# Varying an antibody Fv against barrier-to-autointegration factor

The target was barrier-to-autointegration factor: MTTSQKHRDFVAEPMGEKPVGSLAGIGEVLGKKLEDKGFDKAYVVLGQFLVLKKDEDLFREWLKDTCGANAKQSRDCFGCLREWCDAFL

The starting Fv, numbered sequentially along each chain, was: VH: QVQLVQSGAEVKKPGASVKVSCKAFGYTFTDFLIHWVRQAPGQGLEWVGWIYPKYGITRYAQKFQGRVTMTRDTSISTAYMELSRLRSDDTAVYYCARADVPINWALDSWGQGTMVTVSS VL: DIQMTQSPSSVSASVGDRVTIACQASQYISNDVNWYQQRPGKAPQLLIYAASNLQSGVPSRFSGSGSGTDFTLTINSLQPEDFATYYCQQDYTGLPTFGGGTKLEIK

Predicted structure:
Amino acid sequence: MTTSQKHRDFVAEPMGEKPVGSLAGIGEVLGKKLEDKGFDKAYVVLGQFLVLKKDEDLFREWLKDTCGANAKQSRDCFGCLREWCDAFL
Amino acid sequence: QVQLVQSGAEVKKPGASVKVSCKAFGYTFTDFLIHWVRQAPGQGLEWVGWIYPKYGITRYAQKFQGRVTMTRDTSISTAYMELSRLRSDDTAVYYCARADVPINWALDSWGQGTMVTVSS
Amino acid sequence: DIQMTQSPSSVSASVGDRVTIACQASQYISNDVNWYQQRPGKAPQLLIYAASNLQSGVPSRFSGSGSGTDFTLTINSLQPEDFATYYCQQDYTGLPTFGGGTKLEIK
């Protein structure tokens, strides 16, 4: 399994007040777009992931609509949140 | 105000298919999931699946995977459930119901139900 | 699949009685339980969502409680219109499941 260092760093600890750009797959461009829509912290994106019941297709389509994530970016962000939830929730 | 109106009762033979419609009124159709739930005579409620009309994303109960197809036509605010290779134990009332996702996954409005009878 | 076990399967009670219906999940589901009422020959109707929140228009004699795996629906001071079948349902996952139902009959 090939996960990024960003992914491994994110899932290693509680997310606290980490910015949205800390999520795997979310760089500065996507992070700014998310921030402009009120998703400035990783925990706000986690909230959206949870209300979508951690469903992969629903979450990845929402992310694409919201910030223009491509297939790799949305897959990485989903996997990051899923693994974090498995570890801490 | 919010209303889900389903197509009329169907009588089918084993091996046939049935397609039930569910037309939505009084709300923005693409903003809500449409679930399908069935109830065999004298039995409890059984979840069949849902469709998210905005994207056409579907999820089906494992029991129905491979036999059920859920679709929609957003131009007429209508969801469809098609069940193939019908058996006598598919005899049930089939309900559509909506959920205000992402806000609330509870089924807050239900159609009147469509009786599907499968008999030889 | 998360299984929802409802008990009792039926209960006889009189107008004015207090009735409690139980629902148990096969795993932790937080407070993600909804309760529905189905009168004979009618579609189900939402009573309670997220374990304890009354749906708009539902009489205050209905209440829900519980968290984790064990949930209850309580009806205080039964009315004639409350004789129906009641279902719990989990929505903890995007693959909801229903309890088997509890038929509430007039004694």

All structures and binding effects were computed rather than measured, so experiments might disagree.

## Design 1

Mutating heavy V to I at position 101 and light G to N at position 94 was predicted to boost binding. Light G94 had only grazed target K53, whereas asparagine supplied a side chain that hydrogen-bonded to target D55, in a loop. Heavy W50 also met that aspartate, while heavy 101 remained peripheral. Both mutations entered the baseline, their separate contributions unresolved.

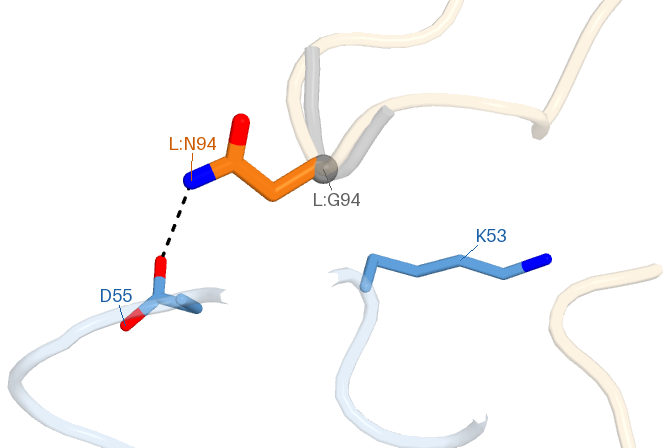
Light G to N at position 94, with the old residue in gray, the new in orange, and target K53 and D55 in blue. In every panel, a dashed line is a polar contact in that particular model; the description keeps to bonds found in a majority of the models.

## Design 2

Heavy Y to L at position 52 left predicted binding about the same, and the baseline stayed. Either side chain rested against target L58, suggesting that this hydrophobic contact did not require a ring.

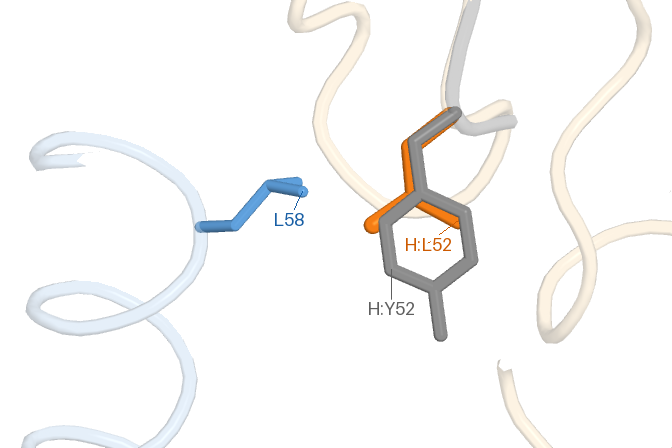
Heavy Y to L at position 52, beside target L58.

## Design 3

The calculation disfavored heavy I to W at position 57 combined with light D to W at position 32. Heavy W57 reached the same target residues as isoleucine, while nearby heavy Y55 switched its hydrogen bond from target D65 to E61. Light W32 gave up a salt bridge to target K53. Either mutation could have been responsible, and neither was kept.

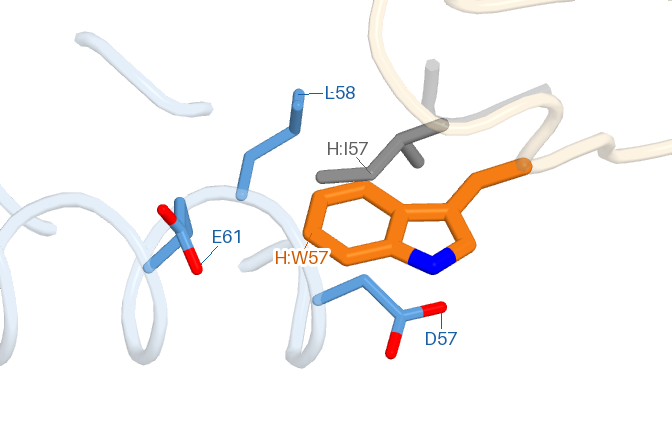
Heavy I to W at position 57, with target D57, L58 and E61.

## Design 4

With heavy P to Q at position 102, predicted binding was stronger. In CDR-H3, proline had leaned on target V51; glutamine instead hydrogen-bonded to target Q48, and heavy I101 settled against target L52. The new bond or a freer backbone may have outweighed the loss of the salt bridge between light D32 and target K53. This became the baseline.

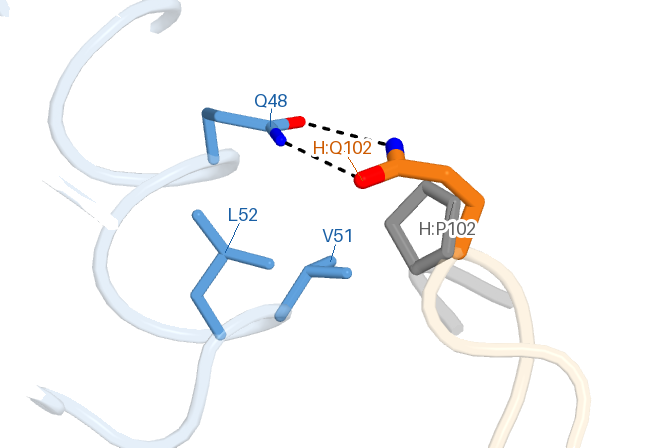
Heavy P to Q at position 102, with target Q48, V51 and L52.

## Design 5

Heavy Y to K at position 55 with light N to W at position 94 was predicted to diminish binding. The new lysine formed salt bridges with target E61 and D65, but neighboring heavy K54 lost its own. Light W94 exchanged the hydrogen bond to target D55 for a backbone bond to target K53. The added charge pairing did not yield a net gain, and the baseline held.

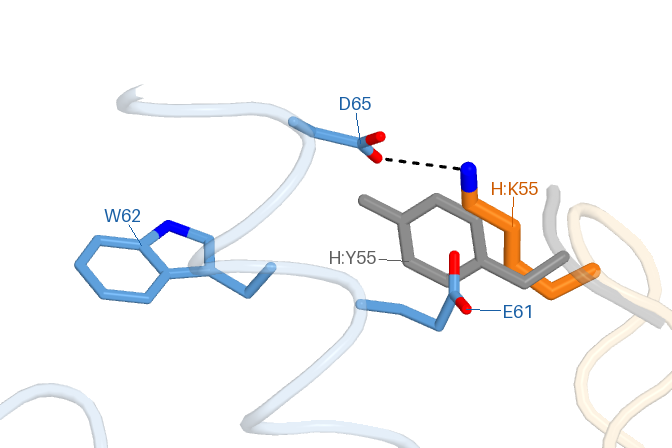
Heavy Y to K at position 55, with target E61, W62 and D65.

## Design 6

Predicted binding was much weaker after heavy I to A at position 101 and light N to W at position 94. Alanine seemed too short to retain isoleucine's contacts with target L52 and L58. The hydrogen bonds to target D55 and Q48 also disappeared, so the cost could not be assigned to one site. Both mutations were dropped.

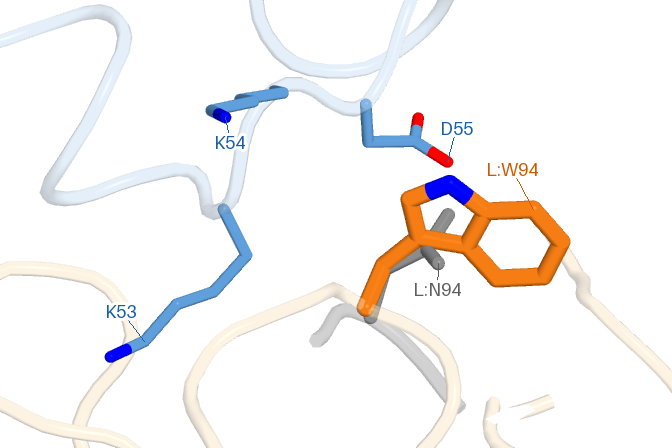
Light N to W at position 94, with target K53, K54 and D55.

## Design 7

Heavy W to M at position 50 plus heavy I to E at position 57 was strongly disfavored by the calculation. Methionine still reached target L58 but no longer D55. Glutamate lost isoleucine's contact with target L58 and put a negative charge beside target D57 and E61, probably causing repulsion. The baseline stood.

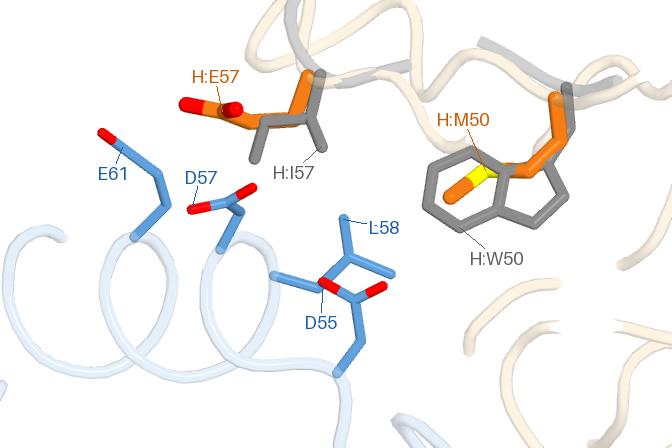
Heavy W to M at position 50 and I to E at position 57, with target D55, D57, L58 and E61.

## Design 8

Light N to S at position 94 made little difference to predicted binding. Serine preserved the hydrogen bond to target D55, suggesting that either small polar side chain could serve. The baseline retained asparagine.

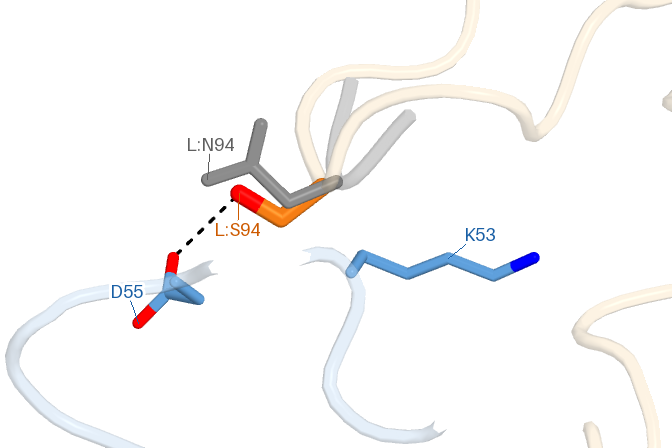
Light N to S at position 94, with target K53 and D55.

## Design 9

Heavy W to K at position 50 and light D to W at position 91 were together predicted to diminish binding sharply. In the baseline, heavy W50 lay against target D55 and L58, and the light D91 backbone hydrogen-bonded to target K53. The variant could not be placed reliably on the target, leaving its contacts unknown. It was discarded.

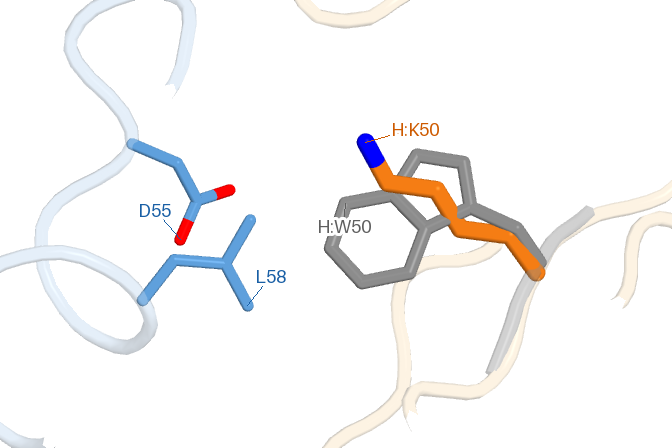
Heavy W to K at position 50, overlaid on the baseline's pose with target D55 and L58.

## Design 10

The calculation was essentially indifferent to heavy R to K at position 59 with light D to G at position 91. Lysine maintained the salt bridges to target D55 and D57. Glycine kept the bond to target K53, which used the binder's backbone and so needed no side chain. Neither mutation was carried forward.

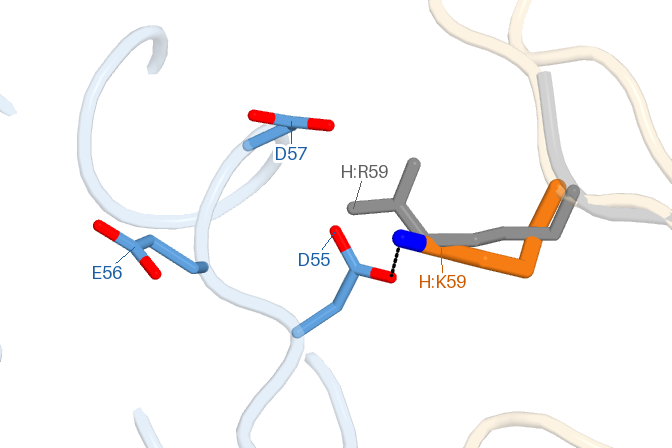
Heavy R to K at position 59, with target D55, E56 and D57.

## Design 11

Heavy K to H at position 54 with heavy Y to A at position 55 left predicted binding roughly unchanged. Alanine lost tyrosine's contacts with target D65. Histidine replaced lysine's salt bridge to that residue with a hydrogen bond and also touched target E61, perhaps compensating. The baseline remained.

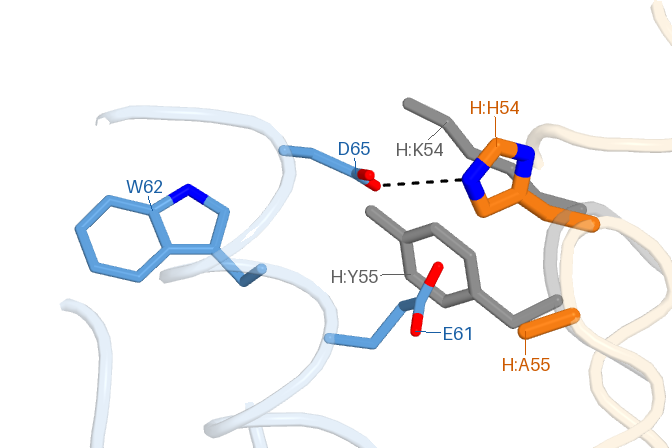
Heavy K to H at position 54 and Y to A at position 55, with target E61, W62 and D65.

## Design 12

After heavy K to N at position 54 and heavy I to Y at position 101, predicted binding was far weaker. Asparagine forfeited the salt bridge to target D65. Tyrosine met target V51 instead of L52 and L58, and heavy W105 lost those leucines too, suggesting that the bulky ring displaced CDR-H3. Neither mutation was retained.

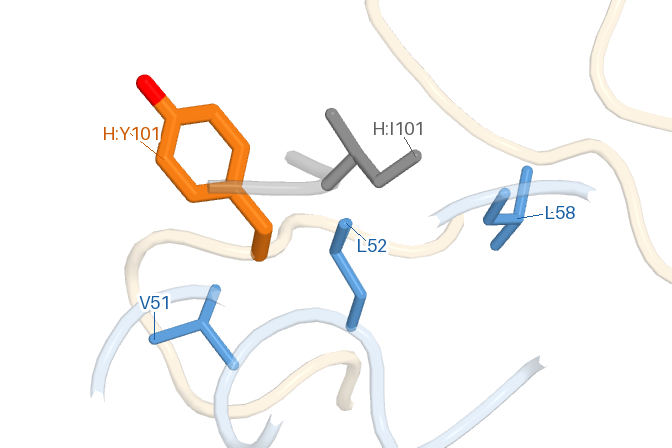
Heavy I to Y at position 101, with target V51, L52 and L58.

## Design 13

Heavy R to Y at position 59 alongside light N to P at position 94 was disfavored by the calculation. Tyrosine hydrogen-bonded to target D55 but could not reproduce arginine's salt bridges. Proline, lacking a hydrogen-bond donor, merely rested against target K53 and D55. The pair was set aside.

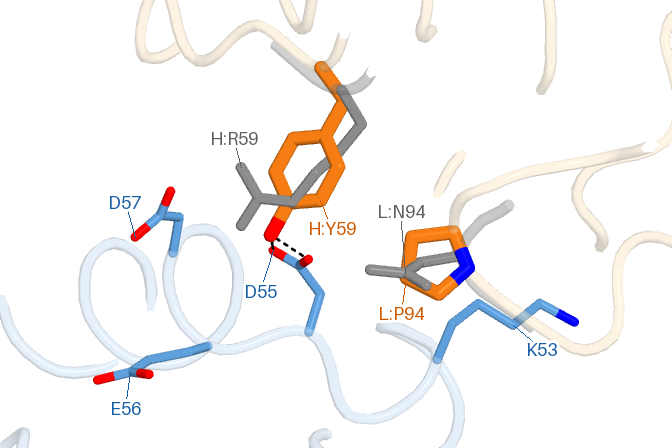
Heavy R to Y at position 59 and light N to P at position 94, with target K53, D55, E56 and D57.

## Design 14

On its own, heavy R to F at position 59 was predicted to diminish binding and was not adopted. The salt bridges to target D55 and D57 vanished, leaving only a glancing contact with the former. Together with the lysine and tyrosine variants, this suggested that positive charge mattered here.

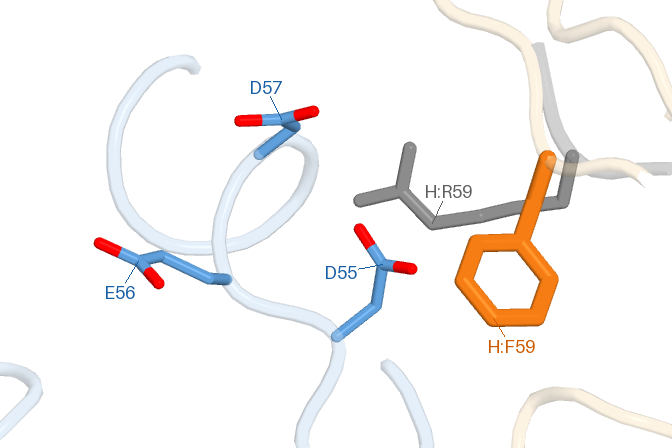
Heavy R to F at position 59, with target D55, E56 and D57.

## Design 15

The calculation favored heavy Y to W at position 55 with heavy L to A at position 107. Tryptophan kept tyrosine's contacts with target E61 and D65, including the hydrogen bond, and extended across the helix to target L58 and W62. Light D32 regained its salt bridge, while heavy I101 lost target L58 and heavy Q102 its bond to target Q48. The larger ring plausibly helped, although heavy 107, without a steady target contact in either form, could have acted indirectly. Both mutations were kept.

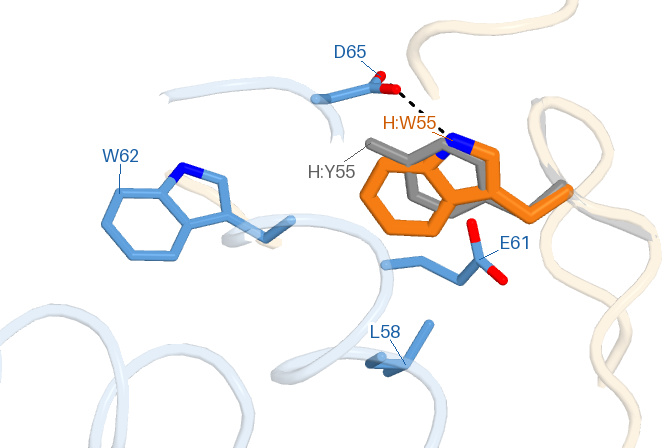
Heavy Y to W at position 55, with target L58, E61, W62 and D65.

## What the predictions favored

Design 15 was best overall, with far stronger predicted binding than the start. It carried heavy W55, I101, Q102 and A107, plus light N94: VH: QVQLVQSGAEVKKPGASVKVSCKAFGYTFTDFLIHWVRQAPGQGLEWVGWIYPKWGITRYAQKFQGRVTMTRDTSISTAYMELSRLRSDDTAVYYCARADIQINWAADSWGQGTMVTVSS VL: DIQMTQSPSSVSASVGDRVTIACQASQYISNDVNWYQQRPGKAPQLLIYAASNLQSGVPSRFSGSGSGTDFTLTINSLQPEDFATYYCQQDYTNLPTFGGGTKLEIK

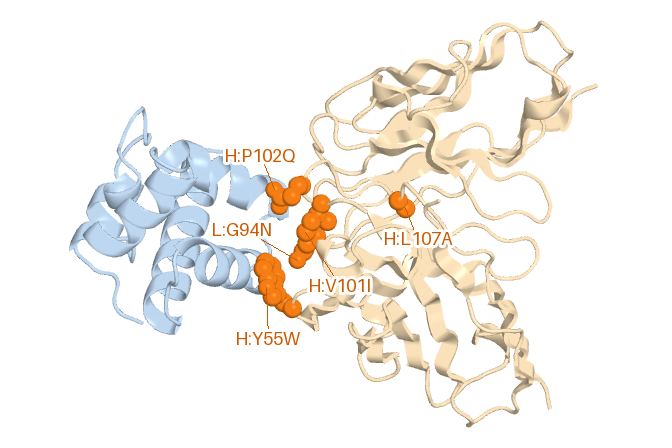
The final complex, with the target in pale blue, the Fv in pale orange and mutated side chains as orange spheres.

The predictions favored hydrophobic cover around target L58, supplied by heavy W50, Y52, W55, I57 and W105, with leucine also acceptable at heavy 52. Heavy W105, never varied, additionally hydrogen-bonded to the backbone of target V51. Designs fared best with isoleucine at heavy 101 and glutamine at heavy 102, although neither held a firm contact in the final complex.

Around this patch, the calculation preferred complementary polar groups: arginine or lysine at heavy 59 for target D55 and D57, and asparagine or serine at light 94 for target D55. Heavy K54 and W55 engaged target D65, while light D32 and the light 91 backbone held target K53.

The clearest predicted liability was replacing the positive charge at heavy 59 with an aromatic ring. Paired mutations argued more tentatively against an acid at heavy 57, a tiny or bulky residue at heavy 101, replacing heavy W50, and tryptophan at light 32, 91 or 94.